Side-chain swaps in a minibinder against MazF

The target is the mRNA interferase MazF from Actinomycetes: MRRGEMWRYSAKGPRGERLVLLVSSDGINDDPRRNWLLAVELAENDPRDLLAVPVPGRRWADASTVVRVYRRWLIEPVKVLDAETMDRVDAALRAALDL

The starting design is a 78-residue minibinder: SEAEAEREREEIARRIEALERAVARGELALTEAQREVFRLSSENFERSTTAESRAATTELLLEKVAKLQEIERERRAQ

This is the structural model for those sequences.
């Protein structure tokens, strides 16, 4: 699992199954001792938010919704976002986090 | 209105170009410029009434945040 991958994420929590976009560094992603990764939730409806980036599949990566995800609840990869889309997500994260 | 939002985006872009030059000259901190870009973009976003206008404002923000980062990197490399 790598930065920029869209994954189906656990149905076991109170929020049910969802799509997430992995945004943690590959140094975190590749370390099997780390049980938690960082992701952005992929909204099914336009959040009407300045920091929401359209992504494939009629979804939005809302850079204001960075969440911690449990590694073992990542079910399967769905898509790898292209570099142009990830550049936009990166810019939105920079704006959201003042980096 | 959409026409008003578009005119404001163009005005905002010009103001942001002035911020870019100030960052390039070392006269304005990167974080201060990013804050102002975010503030201007947010005001325009609130007045946008269509998905197209909102998307245009988001694209303006993303473009300018990326540009400011590039400018700061180049300034520090000198």
């Amino acid at each position: 699992m790598r930065r920029g991958e869209m994954w189906r994420y656990s149905a076991k929590g109170p929020r049910g199954e969802r799509l997430v976009l992995l945004v943690s560094s590959d140094g975190i992603n590749d370390d099997p001792r780390r049980n938690w990764l960082l992701a952005v939730e992929l909204a099914e409806n336009d959040p009407r938010d300045l920091l929401a980036v359209p992504v494939p599949g009629r979804r939005w990566a809302d850079a204001s919704t960075v969440v911690r995800v449990y590694r073992r609840w990542l079910i399967e990869p769905v898509k790898v976002l292209d570099a142009e889309t990830m550049d936009r997500v990166d810019a939105a994260l920079r704006a959201a986090l003042d980096l | 209105s959409e026409a008003e939002a578009e005119r404001e985006r163009e005005e905002i872009a010009r103001r942001i170009e002035a911020l870019e030059r100030a960052v390039a000259r070392g006269e304005l901190a990167l974080t201060e410029a990013q804050r102002e870009v975010f503030r201007l973009s947010s005001e325009n976003f609130e007045r946008s009434t269509t998905a197209e206008s909102r998307a245009a404002t988001t694209e303006l923000l993303l473009e300018k945040v990326a540009k400011l980062q590039e400018i700061e990197r180049e300034r520090r490399a000198q």

All structures and binding changes described here come from computational prediction, and none from laboratory measurement.

1. The first trial makes the swap R54H in the starting design, the initial template. R54, in binder helix 3, lies against target R48, bringing like charges close together. Predicted binding is weaker. The model cannot place the variant reliably, so the contacts of H54 are unknown. Arginine's long side chain may offer packing that outweighs the repulsion and that the shorter histidine cannot supply.

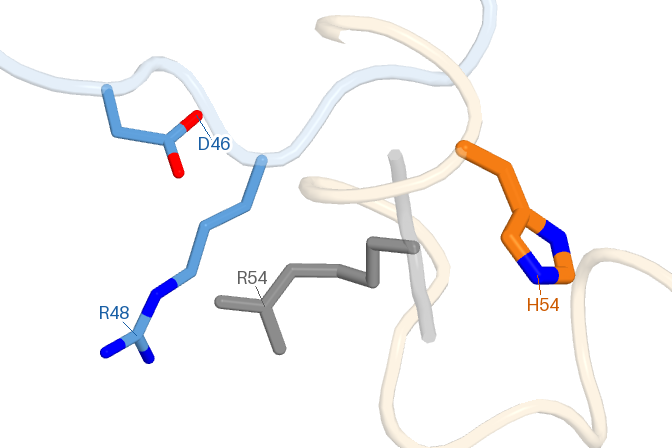
R54H beside target D46 and R48, with the variant overlaid on the template's pose, the old side chain gray, the new one orange and target residues blue. The close-ups each come from a single predicted structure, whose polar contacts are dashed; only those that persist from model to model count as bonds in the text.

2. In F45R+L62G, one swap replaces a helix 2 ring resting on target R48, D49 and L50, and the other a helix 3 leucine touching target R88, A91 and A92. The pair is predicted to impair binding, and no dependable complex emerges. Arginine could bring unwelcome charge toward target R48, while glycine removes a side chain and tends to loosen helices; either might be responsible.

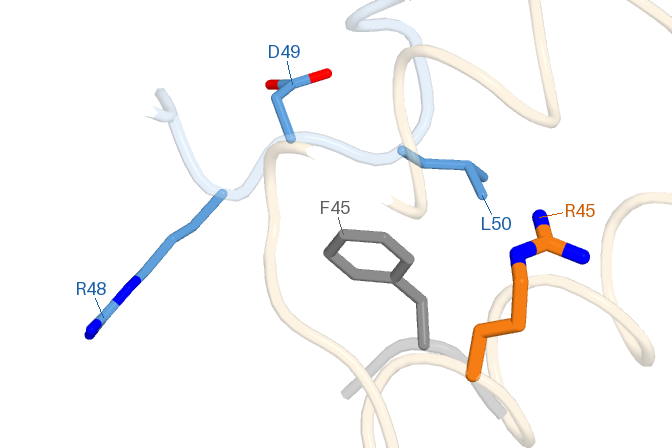
F45R, superimposed on the template's pose, with target R48, D49 and L50.

3. This trial combines S41D+E59Y. Binder S41, in helix 2, touches target L50, and binder E59, in helix 3, forms a salt bridge with target R88. Computed binding goes down, and the variant's position on the target is uncertain. Aspartate puts a charge beside a nonpolar side chain and tyrosine cannot keep the salt bridge, two plausible costs that the trial does not separate.

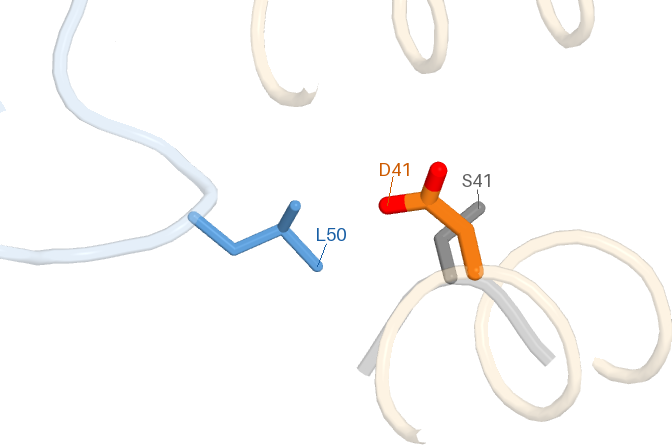
S41D next to target L50, with the variant set onto the template's pose.

4. The swaps F38L+F45L exchange two helix 2 rings for leucines. Binder F38 contacts target L50, L51 and A95, while F45 covers the target loop from R48 to L50. The result is a predicted loss, without a trustworthy bound arrangement. Leucine is also hydrophobic, so the shortfall may lie in size and shape at one or both positions.

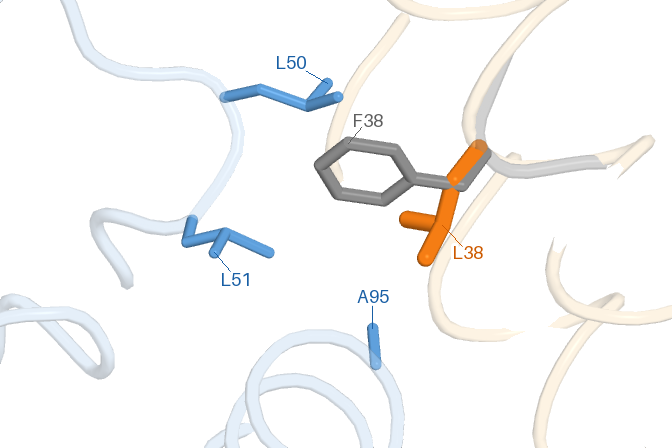
F38L among target L50, L51 and A95, shown by overlaying the variant on the template's pose.

5. F38Y+F45L alters the same binder residues, which meet on either side of their shared partner, target L50. This variant comes out behind in the prediction and has no reliable placement. Keeping a ring at 38 is thus not enough. Tyrosine's hydroxyl may suit the nonpolar patch poorly, or F45L, shared with the previous trial, may account for both losses.

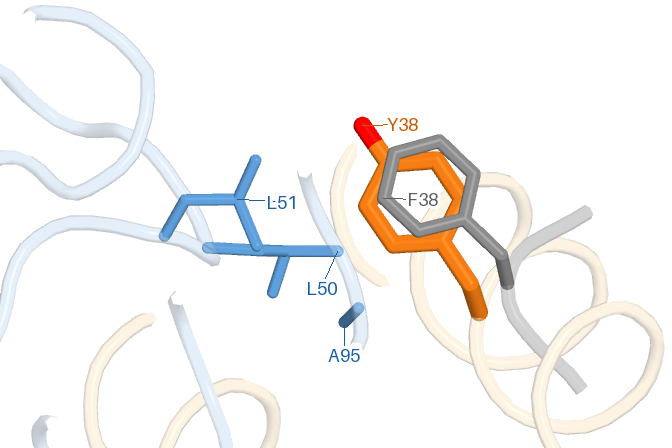
F38Y with target L50, L51 and A95.

6. A66I enlarges a residue of binder helix 3 that makes no consistent contact with the target. Predicted binding is stronger. I66 reaches target A91, although binder Q69 gives up its hydrogen bond to the backbone of target L99. The larger nonpolar side chain probably extends the packing against the target helix enough to offset that bond. The variant becomes the template.

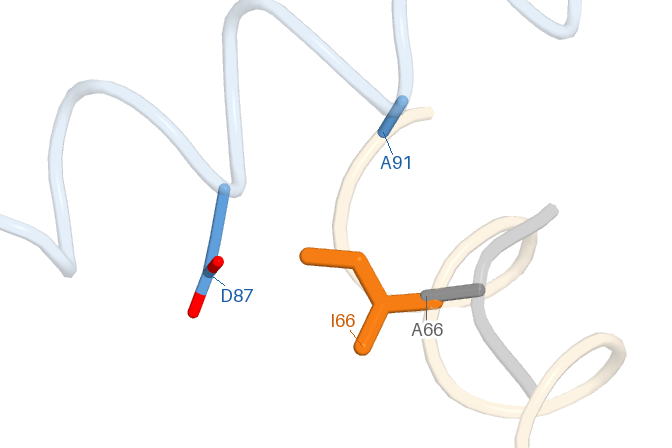
A66I near target D87 and A91.

7. Both swaps in T58W+Q69N fall in binder helix 3, where T58 hydrogen-bonds to the backbone of target L50 and Q69 leans on target R94. The predicted loss is large, and the model settles on no credible complex. Tryptophan lacks threonine's hydroxyl and may crowd the target loop, whereas asparagine may be too short to reach R94. Their separate effects are unknown.

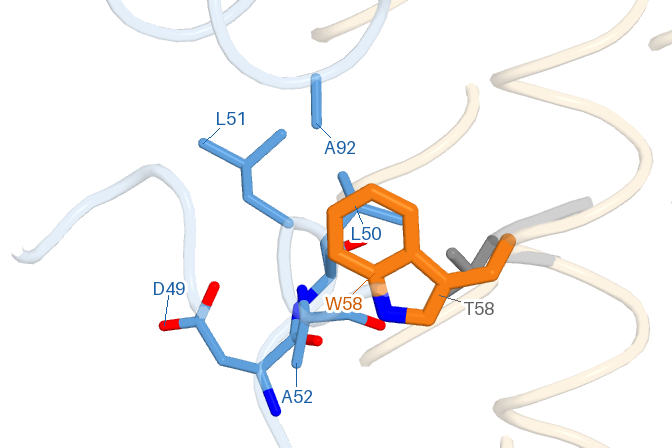
T58W, overlaid on the template's pose, with target D49, L50, L51, A52 and A92.

8. L62Y+V65F places aromatic rings on successive turns of binder helix 3. In the template, L62 sits among target V53, R88, A91 and A92, and V65 touches target A91. Computed binding goes down sharply, leaving the binder's placement in doubt. The small target alanines presumably let the helices approach closely, and one or both rings may be too bulky for that gap.

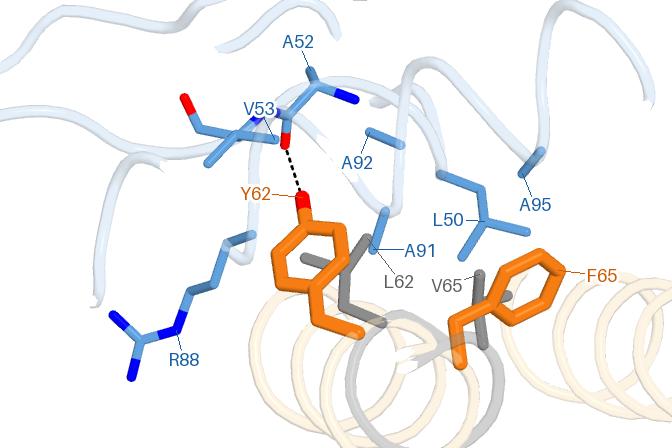
L62Y+V65F with target L50, V53, R88, A91, A92 and A95.

9. The trial L61F+V65S enlarges binder L61, which contacts target L50, and makes binder V65, against target A91, smaller and polar. The pair is predicted to improve binding. F61 keeps L50 and adds target L51 and A95, while S65 only grazes A91. The ring's wider coverage of nonpolar surface is a likely explanation, though serine may help by making room, and neither swap is tested alone. Both pass into the template.

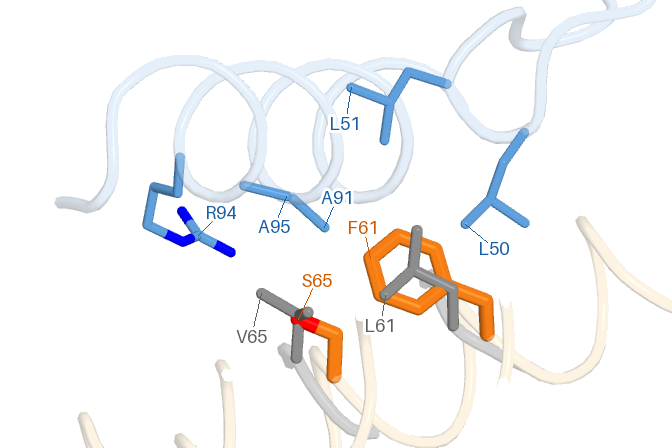
L61F+V65S with target L50, L51, A91, R94 and A95.

10. F45D+L62H replaces the binder ring lying along target R48, D49 and L50, together with the binder leucine next to target V53, R88, A91 and A92. Predicted binding is much weaker, and the modelled complex is too uncertain to interpret. Both swaps put polar groups where nonpolar side chains made the contact, and the aspartate might also be repelled by target D49.

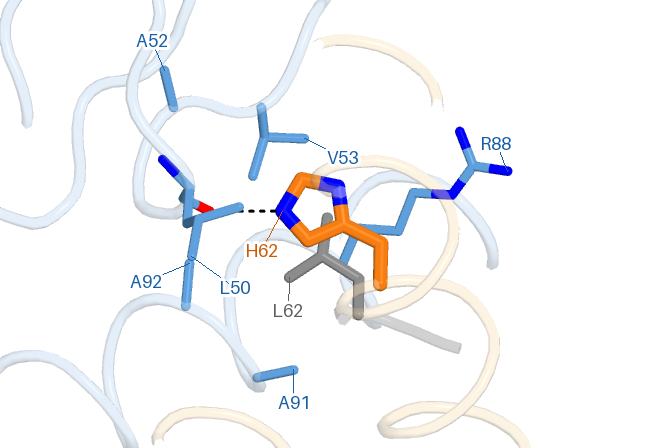
L62H among target L50, A52, V53, R88, A91 and A92.

11. L62E changes only the binder leucine bordered by target V53, R88, A91 and A92. It comes out far behind in the prediction, with no dependable binding geometry. Although nearby R88 might seem to invite an acid, the other neighbours are nonpolar. Shielding a carboxylate from water there probably costs more than any charge pairing returns.

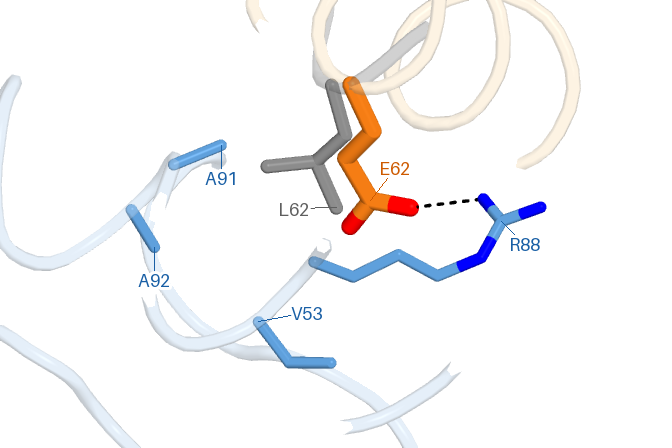
L62E with target V53, R88, A91 and A92.

12. In R35Q+F61Y, the helix 2 arginine being replaced forms a salt bridge with target D98, and binder F61 rests on target L50, L51 and A95. Computed binding goes down. Q35 has no lasting contact with the target, while Y61 keeps the same partners as phenylalanine. The missing salt bridge is the most visible explanation, but a cost from the added hydroxyl cannot be excluded.

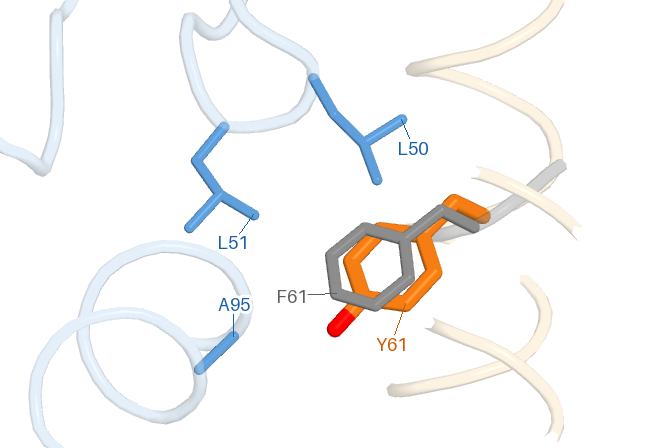
F61Y against target L50, L51 and A95.

13. Q34N+S41T makes two conservative swaps in binder helix 2, where Q34 has no persistent target contact and S41 touches target L50. There is a predicted gain. N34 just brushes target L99, and T41 only skims L50. Elsewhere, binder F38 regains target A95 and F61 trades target L51 for A92, while T58 loses its hydrogen bond to the L50 backbone and L62 leaves A92. The binder seems to sit a little differently, but these contacts do not clearly explain the gain or assign it to either swap. The template now carries both.

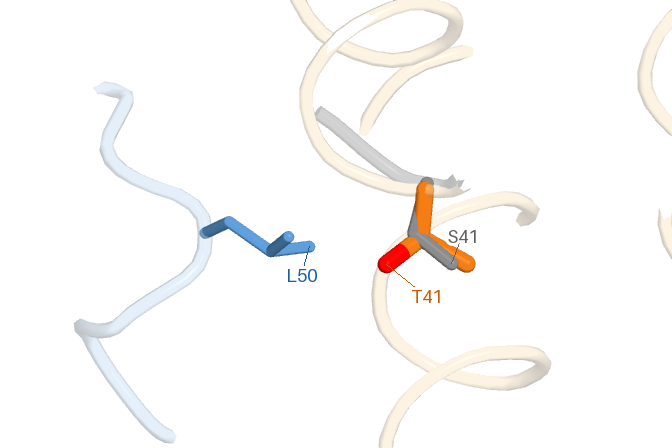
S41T beside target L50.

14. L62D puts a short acidic side chain in place of the binder leucine, which now contacts target V53 and R88. The swap is predicted to impair binding severely, and the model finds no convincing placement. As with glutamate, the likely cause is a charge at a site suited to nonpolar packing, and aspartate is also a poor helix former.

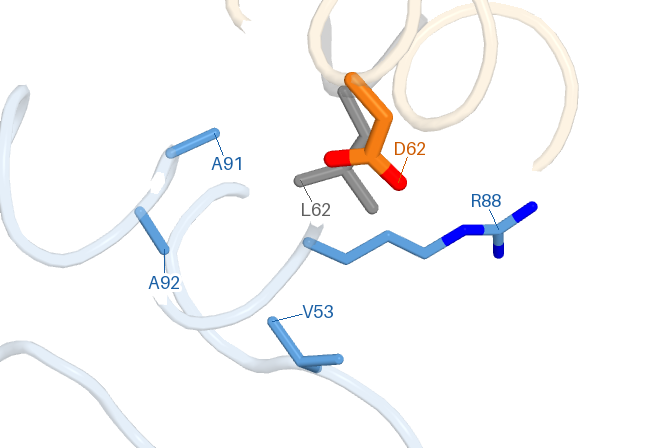
L62D with target V53, R88, A91 and A92.

15. F45L, previously paired with swaps at 38, here alone replaces the binder ring spanning target R48, D49 and L50. Predicted binding is far weaker. L45 retains only L50, and binder F61 and L62 lose target A92 and V53, respectively. At the other end, binder T31 meets target L99 and N34 hydrogen-bonds to its backbone, without making up the difference. The broad ring appears necessary to cover the loop, so this swap could also explain the losses in trials 4 and 5.

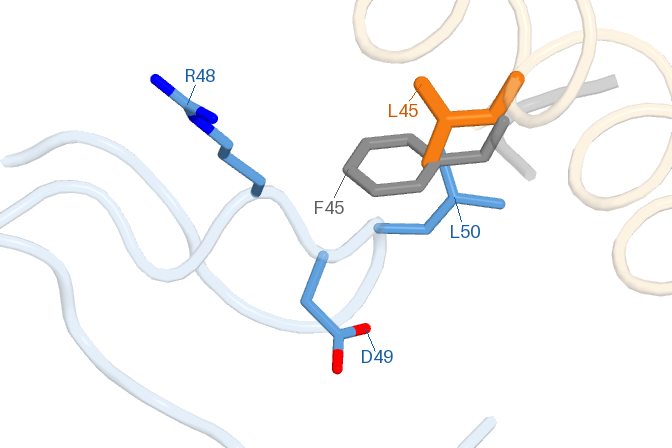
F45L with target R48, D49 and L50.

16. F38W+Q69M changes the binder ring touching target L50, L51 and A95, and the binder glutamine lying against target R94. A large predicted loss follows. W38 holds both leucines but loses A95, while M69 still contacts R94. Tryptophan may fit the patch less well, though the loss of glutamine's polar amide could also contribute.

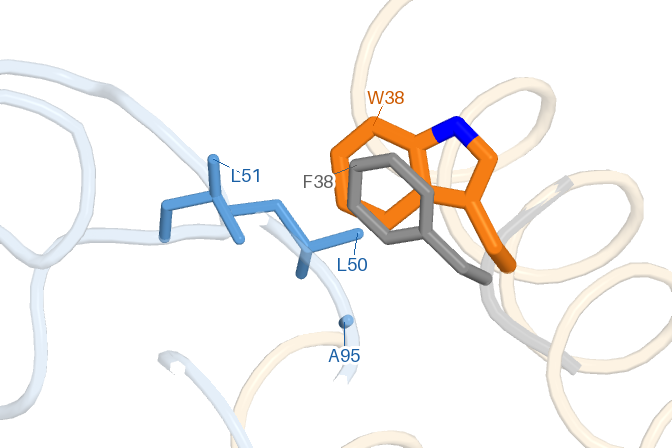
F38W with target L50, L51 and A95.

17. F38I substitutes a branched aliphatic side chain for the binder ring that links target L50 and L51 with A95. Computed binding goes down steeply. I38 keeps only A95. Binder T41 closes on L50, F61 recovers L51 and T58 restores its hydrogen bond to the L50 backbone, yet these do not compensate. Phenylalanine probably has the right shape to bridge the target's loop and helix, whereas isoleucine and tryptophan each hold just one side.

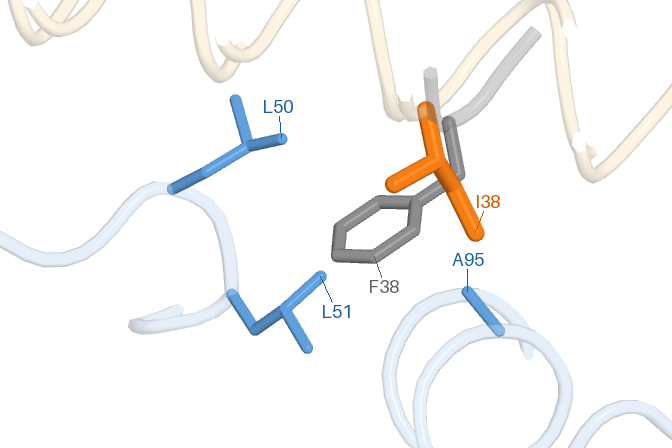
F38I with target L50, L51 and A95.

The best design overall is the template from trial 13, carrying Q34N+S41T+L61F+V65S+A66I. Its predicted binding is much stronger than that of the starting design, and its interface is modelled with confidence.

Its sequence is: SEAEAEREREEIARRIEALERAVARGELALTEANREVFRLTSENFERSTTAESRAATTELFLEKSIKLQEIERERRAQ

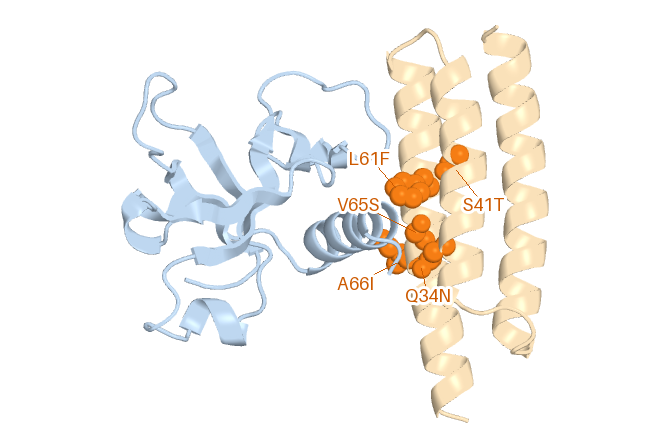
The whole final complex, with the target pale blue, the binder pale orange and side chains that differ from the start as orange spheres.

The predictions favor a binder that covers the target loop around L50 and the neighbouring helix with well-fitted nonpolar side chains. Binder F38 bridges target L50, L51 and A95, and F45 spans target R48, D49 and L50. Single swaps support phenylalanine at both positions. Binder F61 adds a ring against target L50, A92 and A95, although its gain came jointly with S65. Leucine suits binder position 62, beside target V53 and R88, and isoleucine improves on alanine at 66, where it finally rests against target D87 and R88.

Around this core, the predictions favor keeping binder R54 against target R48 despite their like charges. The salt bridges from binder R35 to target D98 and from binder E59 to target R88 also appear worth retaining, as does the contact of binder Q69 with target R94, although these residues were changed only in pairs of swaps. Binder N34 and T41 are favored together, for reasons that remain unclear.

The clearest things to avoid, by prediction, are an acid at binder position 62, isoleucine at 38, leucine at 45 and histidine at 54. Tryptophan at 38 or 58 and rings at 62 or 65 are also suspect, but appear only in combined swaps.